The binder covers a mostly helical surface of a DUF2267 domain-containing protein from Corynebacterium, where nonpolar side chains lie among charged ones beside a short loop.

Target sequence: MSELSDILTKDGTREPVVSDLAESTENSVNNLSGLSGKAIKTAFSGAVKARLNLVKDMTDRLLPHLADRLNPYWQAYQNGKPEGGFGKYLETRSDEVTKDLADLSDERMESIKNSGAQKIYNTFRGKLEGIVEKGLPDLGDIIEKHAS

Starting antibody Fv: VH: EVQLVESGGGLVQPGGSLRLSCAASGFTLSDYFMNWVRQAPGKGLEWVGEIFTTPRGYTTHYAESVKGRFTISRDDSKNSLYLQMNSLKTEDTAVYYCARDLMPQNTELLGLDLVDPWGQGTTVTVSS VL: DIVMTQTPLSLSVTPGQPASISCKSSQSLIFILGKDSLNWVLQKPGQSPQRLIYEASKRLSGVPDRFSGSGSGTDFTLKISRVEAEDVGVYYCMQEYDLYTFGQGTKLEIK

In silico complex, binder last:
Amino acid sequence: MSELSDILTKDGTREPVVSDLAESTENSVNNLSGLSGKAIKTAFSGAVKARLNLVKDMTDRLLPHLADRLNPYWQAYQNGKPEGGFGKYLETRSDEVTKDLADLSDERMESIKNSGAQKIYNTFRGKLEGIVEKGLPDLGDIIEKHAS
Amino acid sequence: EVQLVESGGGLVQPGGSLRLSCAASGFTLSDYFMNWVRQAPGKGLEWVGEIFTTPRGYTTHYAESVKGRFTISRDDSKNSLYLQMNSLKTEDTAVYYCARDLMPQNTELLGLDLVDPWGQGTTVTVSS
Amino acid sequence: DIVMTQTPLSLSVTPGQPASISCKSSQSLIFILGKDSLNWVLQKPGQSPQRLIYEASKRLSGVPDRFSGSGSGTDFTLKISRVEAEDVGVYYCMQEYDLYTFGQGTKLEIK
């Protein structure tokens, strides 16, 4: 586990991080527009409570791996301390960060043995990179809030 | 019209090999999860395996009875699905169907009319 | 592997009378968002299979409303309210929760 993972998964820190990230994810999903956004919302419309619990559970399971994958960016940020905070820093490296996070997501889903879950992931995978890219400022700001 | 047409069946000796094809028309093959299903003479339906596209290539899964002997592949430029069958046994004698999953791989297709195409089947006979 | 068990394996019905087929799975089929990953498939004599029901109870387009699916979790039922001559064939339940497995099939005949 990386330094960033140790910080974010520490007792007393982990749950607030998970809560903030899950809220940011829900906001991103609710702000989806167009035909793709409507299709996604319709597919999950009958399970709002289950959807909220699912997002939190997935975020909690992902957090150590997310932190490990972001640790190189966090270390570079800490060494340089450019203006605008970590969210802005991730945004300036958007192509790299988005690819790394999409790769992480793909790796995590490949390790799941349930073929039904793999199929749902692959149906929605095409929207993942856009969601990640737009969410980088919030992601970085949430991480800095809790890691500082 | 959405269609699936299997071909390549025939008579083959035990231990032999055969390659089945499934030609898709009326839809884009890469937008869907695809399956092979077989039916031995006088018997019920048996799932053989599935294939779908992932960002890292293709994912395939197989029934235990064919694992290690059968390989599913696809050629998107030909809108075609394939089943390579090696080390054939007499119990592999069946009509082989390709079938499209209901759930698309593409969010732009979610919520559209559900169509459940199956091919007509191609017969494989494994006999001395 | 998820095992699907159908009863009865054969059914002979007078035209106009109801029919009922049971399917039990070796584990719960309730999947993401509370939906059951259970299907009913019909193979008419000399024909390819055709899906009738998905998500335990939803009919595909063109399937007559005399066909109804019910149940949840591990126990599922297909009912035909009034059997017609065109309904003869073999009925399979099929799970898609994890991989695919079919039940043994139920042969429906007209008496």
């Amino acid at each position: 586990m990386s330094e960033l993972s140790d910080i974010l998964t520490k007792d007393g820190t982990r749950e607030p991080v998970v809560s903030d990230l899950a809220e940011s994810t829900e906001n991103s999903v609710n702000n989806l527009s167009g035909l793709s956004g409507k299709a996604i919302k319709t597919a999950f419309s009958g399970a709002v409570k289950a959807r909220l619990n699912l997002v939190k559970d997935m975020t909690d399971r992902l957090l150590p791996h997310l932190a490990d994958r972001l640790n190189p960016y966090w270390q570079a940020y800490q060494n340089g301390k450019p203006e605008g905070g970590f969210g802005k820093y991730l945004e300036t490296r958007s192509d790299e960060v988005t690819k790394d996070l999409a790769d992480l997501s793909d790796e995590r889903m490949e390790s799941i043995k349930n073929s039904g879950a793999q199929k749902i992931y692959n149906t929605f995978r095409g929207k993942l990179e856009g969601i990640v890219e737009k969410g980088l400022p919030d992601l970085g700001d949430i991480i800095e809030k809790h890691a500082s | 019209e959405v269609q699936l047409v299997e071909s390549g069946g025939g008579l083959v000796q035990p231990g032999g090999s055969l390659r089945l094809s499934c030609a898709a028309s009326g839809f884009t093959l890469s937008d869907y999860f695809m399956n092979w299903v077989r039916q031995a003479p006088g018997k019920g339906l048996e799932w053989v395996g599935e294939i779908f596209t992932t960002p890292r290539g293709y994912t395939t899964h197989y029934a235990e009875s064919v694992k290690g002997r059968f390989t599913i592949s696809r050629d998107d430029s030909k809108n075609s699905l394939y089943l390579q069958m090696n080390s054939l046994k007499t119990e592999d004698t069946a009509v082989y169907y390709c079938a499209r999953d209901l759930m698309p791989q593409n969010t732009e297709l979610l919520g559209l009319d559900l169509v459940d195409p199956w091919g007509q089947g191609t017969t494989v006979t494994v006999s001395s | 592997d998820i095992v699907m068990t159908q009863t009865p394996l054969s059914l002979s019905v007078t035209p106009g009378q109801p029919a009922s087929i049971s399917c039990k799975s070796s584990q719960s089929l309730i999947f993401i968002l509370g939906k059951d990953s259970l299907n009913w498939v019909l193979q008419k004599p000399g024909q390819s299979p055709q899906r009738l029901i998905y998500e335990a109870s939803k009919r595909l387009s063109g399937v007559p409303d005399r066909f109804s699916g019910s149940g949840s979790g591990t126990d599922f039922t297909l009912k035909i309210s009034r059997v017609e001559a065109e309904d003869v064939g073999v009925y399979y339940c099929m799970q898609e929760y994890d991989l695919y497995t079919f039940g043994q099939g139920t042969k429906l005949e007209i008496k």

Structures and outcomes are all computed, with a model's score standing in for laboratory measurement. H: and L: mark the heavy and light chains, each numbered sequentially, and target residues have no prefix. Each trial mutates the template, the best design so far.

At the start, H:E50 and H:D101 form salt bridges with K119, while H:F33 and H:F52 pack against it. H:M103, L:F31 and L:I32 gather around I120, H:R56 pairs with E110, and CDR-L3 hydrogen-bonds to N114 and S115.

## Trial 1: CDR-H2

H:F52H is inferior to the template by the score. The phenylalanine lies against Q118, K119 and N122, whereas the histidine variant cannot be placed reliably. A smaller, more polar ring may cover the carbon portions of these side chains less well.

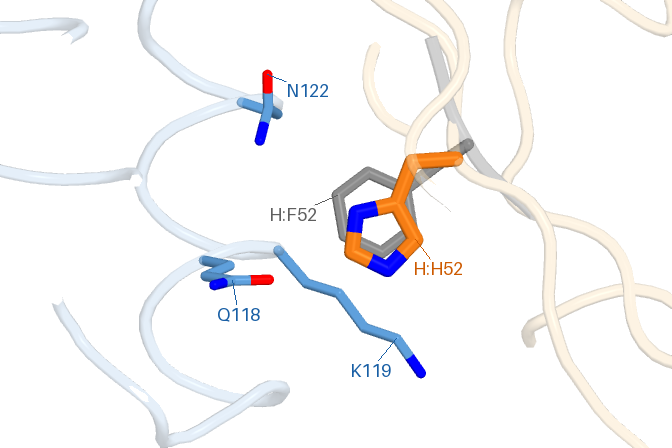
H:F52H overlaid on the template's pose, with the old side chain gray, the new one orange, and target residues Q118, K119 and N122 blue. Each close-up shows one of several predicted models, with close polar atoms joined by dashes; the discussion ignores those that don't recur across predictions.

## Trial 2: CDR-H3

H:M103L scores as far inferior. Methionine rests on I120, and with leucine the binding mode becomes uncertain. Both are nonpolar, so shape probably matters here beyond hydrophobicity.

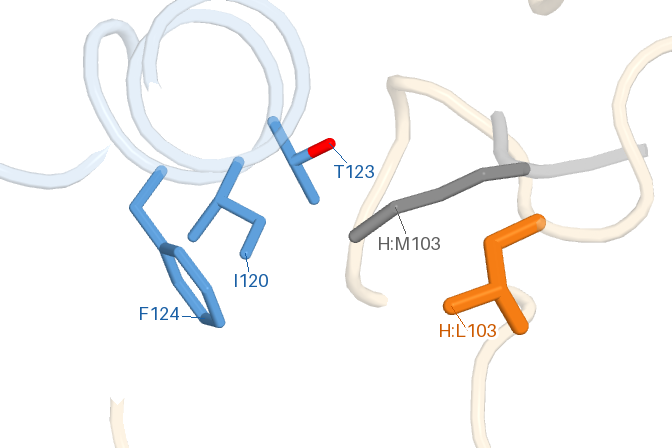
H:M103L with target residues I120, T123 and F124.

## Trial 3: CDR-H3

By the score, H:T107E is markedly inferior. The threonine has no steady target contact, and the variant has no dependable pose, so contacts do not explain the drop. Added length or charge may disturb the loop.

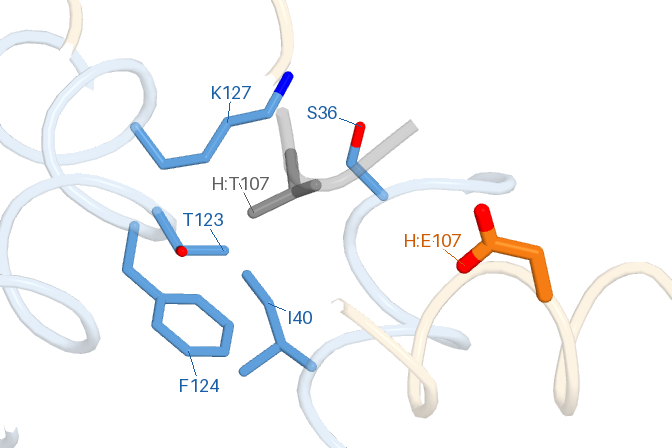
H:T107E on the template's pose, near S36, T123, F124 and K127.

## Trial 4: CDR-H3 and CDR-L1

Together, H:E108N and L:K35L give a far inferior score. Neither original residue touches the target consistently, and the new complex is poorly defined. Each mutation removes a charge, but their effects cannot be separated.

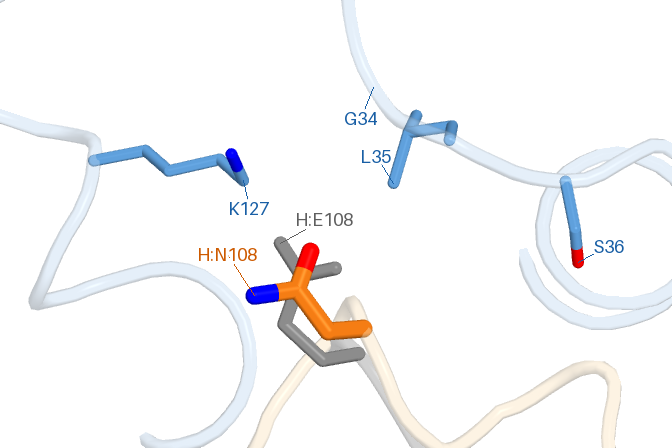
H:E108N with target residues G34, L35, S36 and K127.

## Trial 5: CDR-L1

L:I32Y is much inferior by the score. The isoleucine makes a nonpolar contact with I120, while the tyrosine variant finds no clear placement. A bulky ring with a polar tip may fit poorly against this helix.

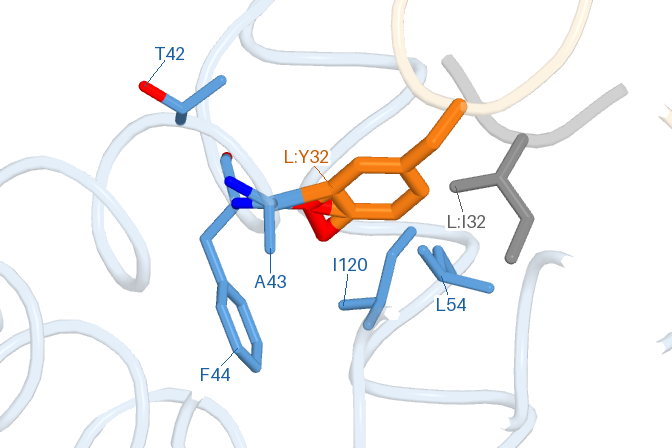
L:I32Y with target residues A43, F44 and I120.

## Trial 6: CDR-H2

The score rates H:T54H with H:P55R as far inferior. In the template, H:T54 grazes N122 and H:P55 leans on R125; the variant's contacts are uncertain. Arginine could repel R125, and losing proline could loosen the loop, though the histidine may also contribute.

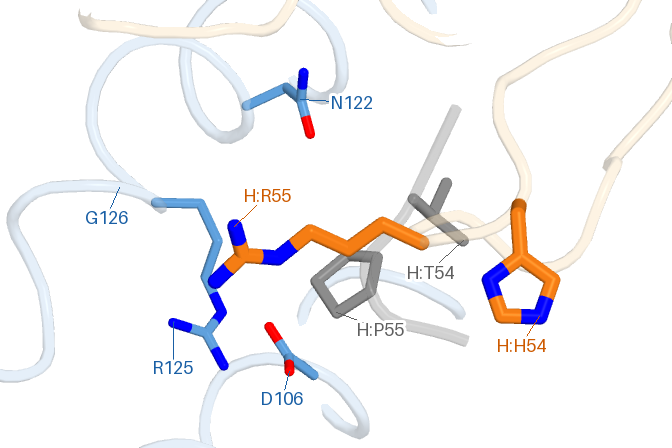
H:T54H and H:P55R beside D106, N122 and R125.

## Trial 7: CDR-H2 and CDR-H3

Combining H:F52Q and H:T107N leaves the design greatly inferior by the score. The ring that meets Q118, K119 and N122 is gone, and no trustworthy pose emerges. This fits the preference for phenylalanine in trial 1, but trial 3 shows that H:T107 is also sensitive despite lacking a steady contact.

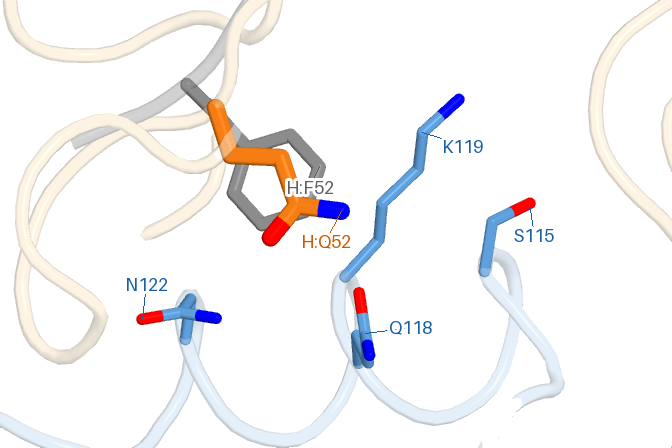
H:F52Q on the template's pose, near S115, Q118, K119 and N122.

## Trial 8: CDR-L1 and CDR-L3

L:F31P plus L:Y97F scores as far inferior. L:F31 covers G116 and I120, and L:Y97 makes a backbone hydrogen bond to N114; the variant's placement is unresolved. Phenylalanine could keep a backbone bond, so proline's constraint on CDR-L1 is a plausible but untested cause.

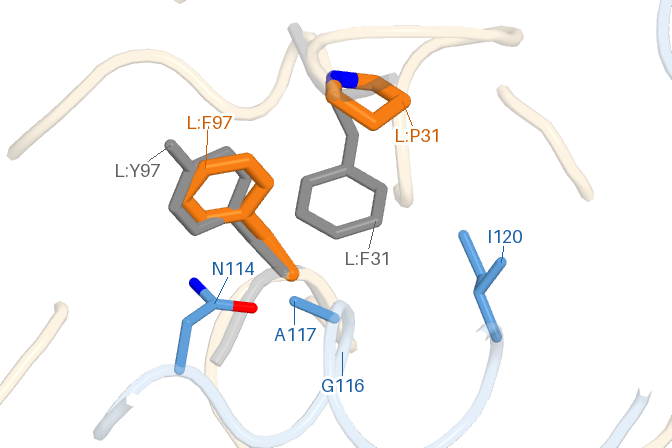
L:F31P and L:Y97F on the template's pose, near N114, G116 and I120.

## Trial 9: CDR-H3

With H:M103F, the score is far inferior. Methionine's contact with I120 gives way to an uncertain pose. Alongside the leucine result, this suggests that the site distinguishes among nonpolar shapes.

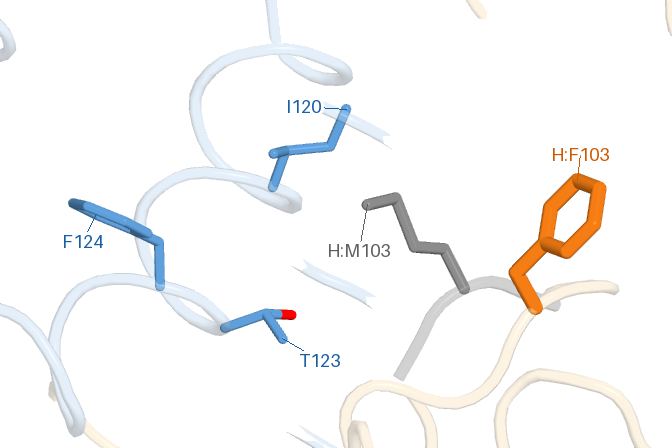
H:M103F beside I120, T123 and F124.

## Trial 10: CDR-L1

Exchanging neighbors through L:F31I and L:I32F proves much inferior by the score. Both original residues touch I120, and neither replacement can be located with confidence. Composition is unchanged, so the position of the ring appears to matter.

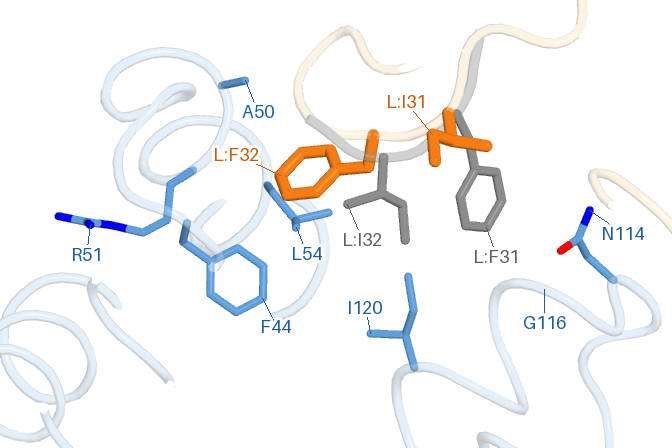
L:F31I and L:I32F on the template's pose, near target residues F44, A50, G116 and I120.

## Trial 11: CDR-H2 and CDR-L1

The pair H:P55D and L:F31Q is far inferior by the score. It replaces the residues lying on R125 and on G116 and I120, and no reliable arrangement results. Aspartate might be expected to pair with R125, but any such benefit is not evident in this combination.

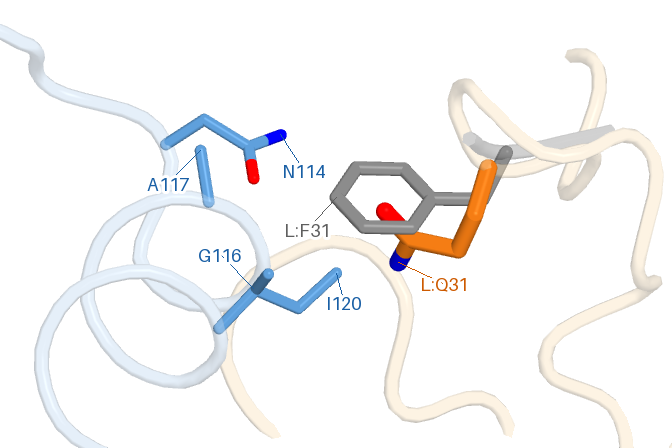
L:F31Q on the template's pose, near N114, G116, A117 and I120.

## Trial 12: CDR-H3 and CDR-L1

The pair H:M103I and L:F31N is superior by the score, and both mutations enter the template. Unlike methionine, H:I103 has no steady target contact, while L:N31 keeps I120 but leaves G116. Elsewhere, H:L110 gains packing on A39, L:I32 on A117 and L:L33 on I120. H:F52 loses N122, H:P55 loses R125, and framework residue H:H61 loses its hydrogen bond to Q118.

The more compact side chains may let their neighbors settle onto the nonpolar surface, although neither mutation can be credited alone.

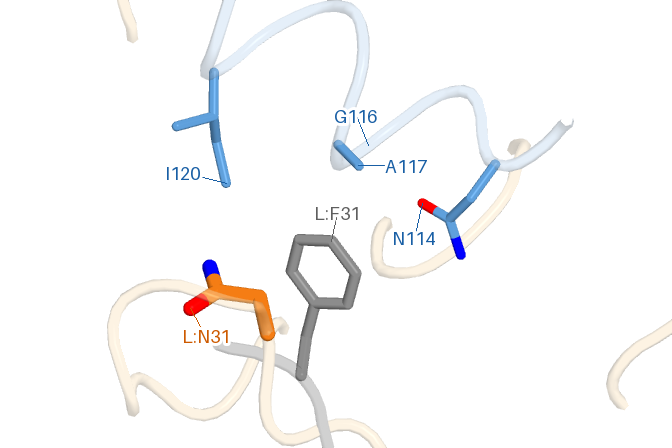
L:F31N beside N114, G116, A117 and I120.

## Trial 13: CDR-H1 and CDR-L3

H:F33W with L:L99I scores about level with the template, and neither is kept. Tryptophan retains K119 and trades N122 for S115 and Q118. L:I99 preserves the backbone hydrogen bond to S115, which needs no particular side chain. Gains elsewhere, including H:P55 on D106 and R125, may be offset by losses such as the salt bridge from H:R56 to D106.

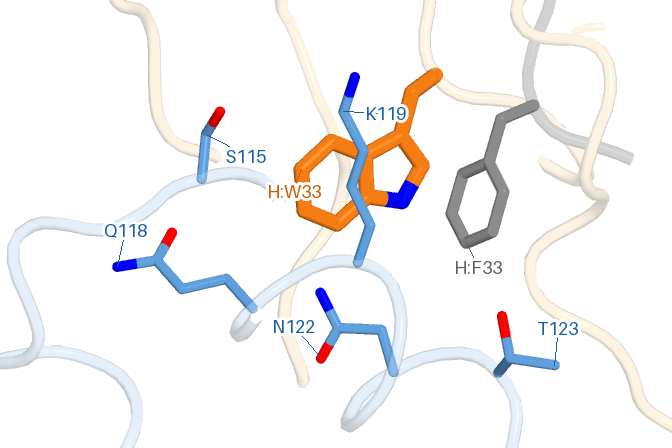
H:F33W beside S115, Q118, K119 and N122.

## Trial 14: CDR-H3

H:T107P earns a superior score and is carried forward. In the current template the threonine packs against T123 and F124; proline keeps both and adds K127. H:P55 also gains D106 and R125, while H:F33 loses N122, H:F52 loses Q118 and H:R56 loses its bridge to D106.

Proline's nonpolar ring may suit F124 and stiffen the loop. The glutamate and asparagine tried on the earlier template offer neither property.

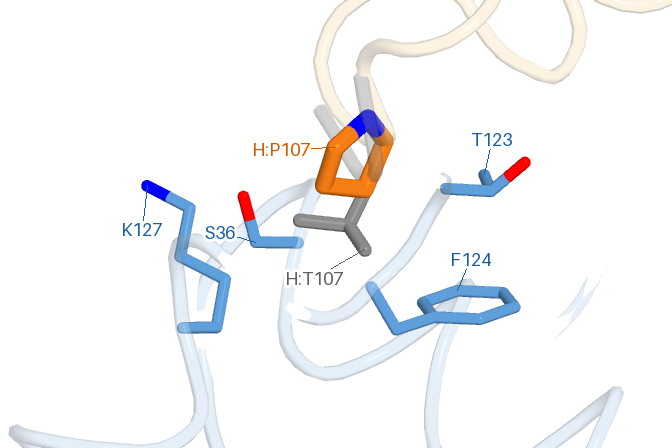
H:T107P beside S36, T123, F124 and K127.

## Trial 15: CDR-H2 and CDR-L1

By the score, H:R56H with L:L33F is far inferior. The arginine forms a salt bridge with E110, and the leucine sits against A43 and I120; the variant has no well-defined pose. A shorter, mostly neutral histidine probably cannot keep the bridge, and phenylalanine may crowd the helices. Either could account for the drop.

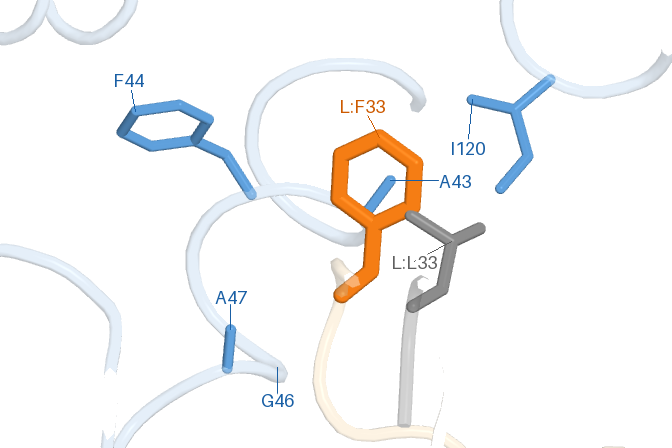
L:L33F with target residues A43, F44, A47 and I120.

## Trial 16: CDR-H2

H:T53K is superior by the score and joins the template. Threonine and lysine both only brush N122, and H:Q105 loses its packing on that residue, so the contacts do not explain the gain. An effect on loop shape or overall charge is possible.

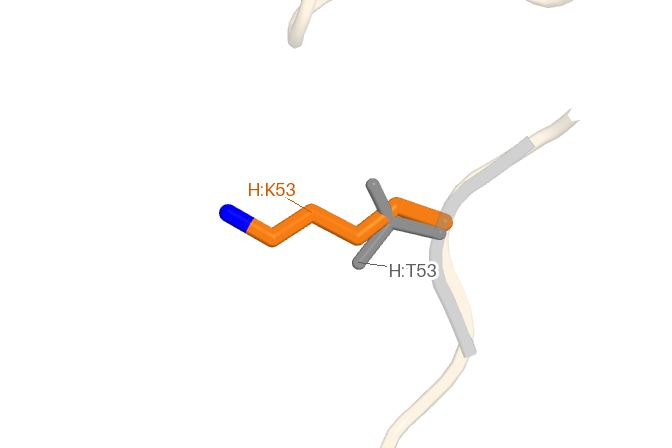
Close-up of H:T53K, with no target residue near enough to be drawn.

## Trial 17: CDR-L1

L:N31M scores as far inferior, so asparagine stays. Methionine touches G116 instead of I120, while L:I32 loses A117 and H:P107 loses K127. Losses on both chains suggest that the longer side chain shifts how the Fv sits.

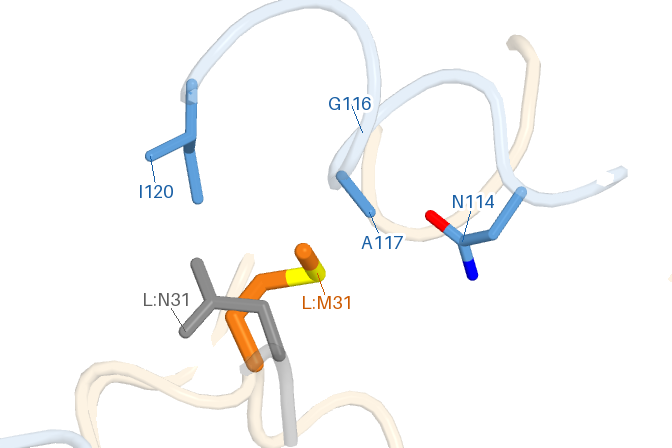
L:N31M beside N114, G116, A117 and I120.

## The best design

The best design comes from trial 16 and carries H:T53K, H:M103I, H:T107P and L:F31N. It is far superior to the start by the score, and its interface is predicted with confidence.

Final sequence: VH: EVQLVESGGGLVQPGGSLRLSCAASGFTLSDYFMNWVRQAPGKGLEWVGEIFKTPRGYTTHYAESVKGRFTISRDDSKNSLYLQMNSLKTEDTAVYYCARDLIPQNPELLGLDLVDPWGQGTTVTVSS VL: DIVMTQTPLSLSVTPGQPASISCKSSQSLINILGKDSLNWVLQKPGQSPQRLIYEASKRLSGVPDRFSGSGSGTDFTLKISRVEAEDVGVYYCMQEYDLYTFGQGTKLEIK

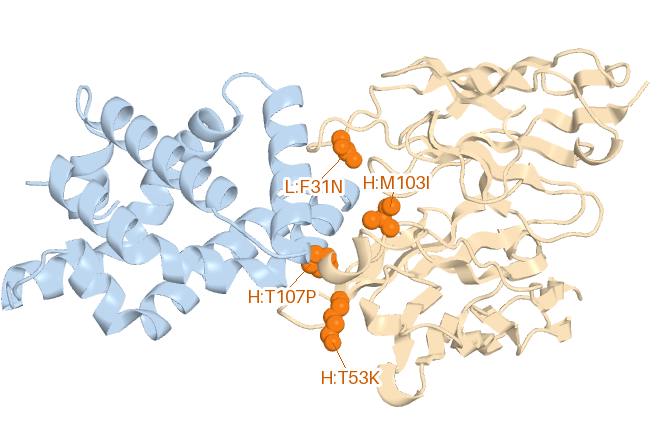
The whole final complex, with the target pale blue, the binder pale orange, and side chains that differ from the start as orange spheres.

## What the target wants

The predictions favor surrounding K119 with acids at H:E50 and H:D101, aromatic rings at H:F33 and H:F52, and a hydrogen bond from L:Y100. Further salt bridges join H:R56 to E110 and H:E108 to K127. L:Y97, L:D98 and L:L99 hold the stretch from N114 to G116, largely through hydrogen bonds involving backbone atoms.

Around I120, the favored side chains are modest in size: a small amide at L:N31 and aliphatic groups at L:I32 and L:L33. Nonpolar H:P107 and H:L110 cover F124, and H:P55 rests on D106 and R125. H:K53 is preferred despite minimal contact, as is H:I103, tested only alongside L:N31.

As single mutations on their respective templates, the predictions disfavor histidine at H:52, leucine or phenylalanine at H:103, glutamate at H:107, methionine at L:31 and tyrosine at L:32. Replacing H:P55, H:R56 or H:E108 also looks risky, though that evidence comes only from paired mutations.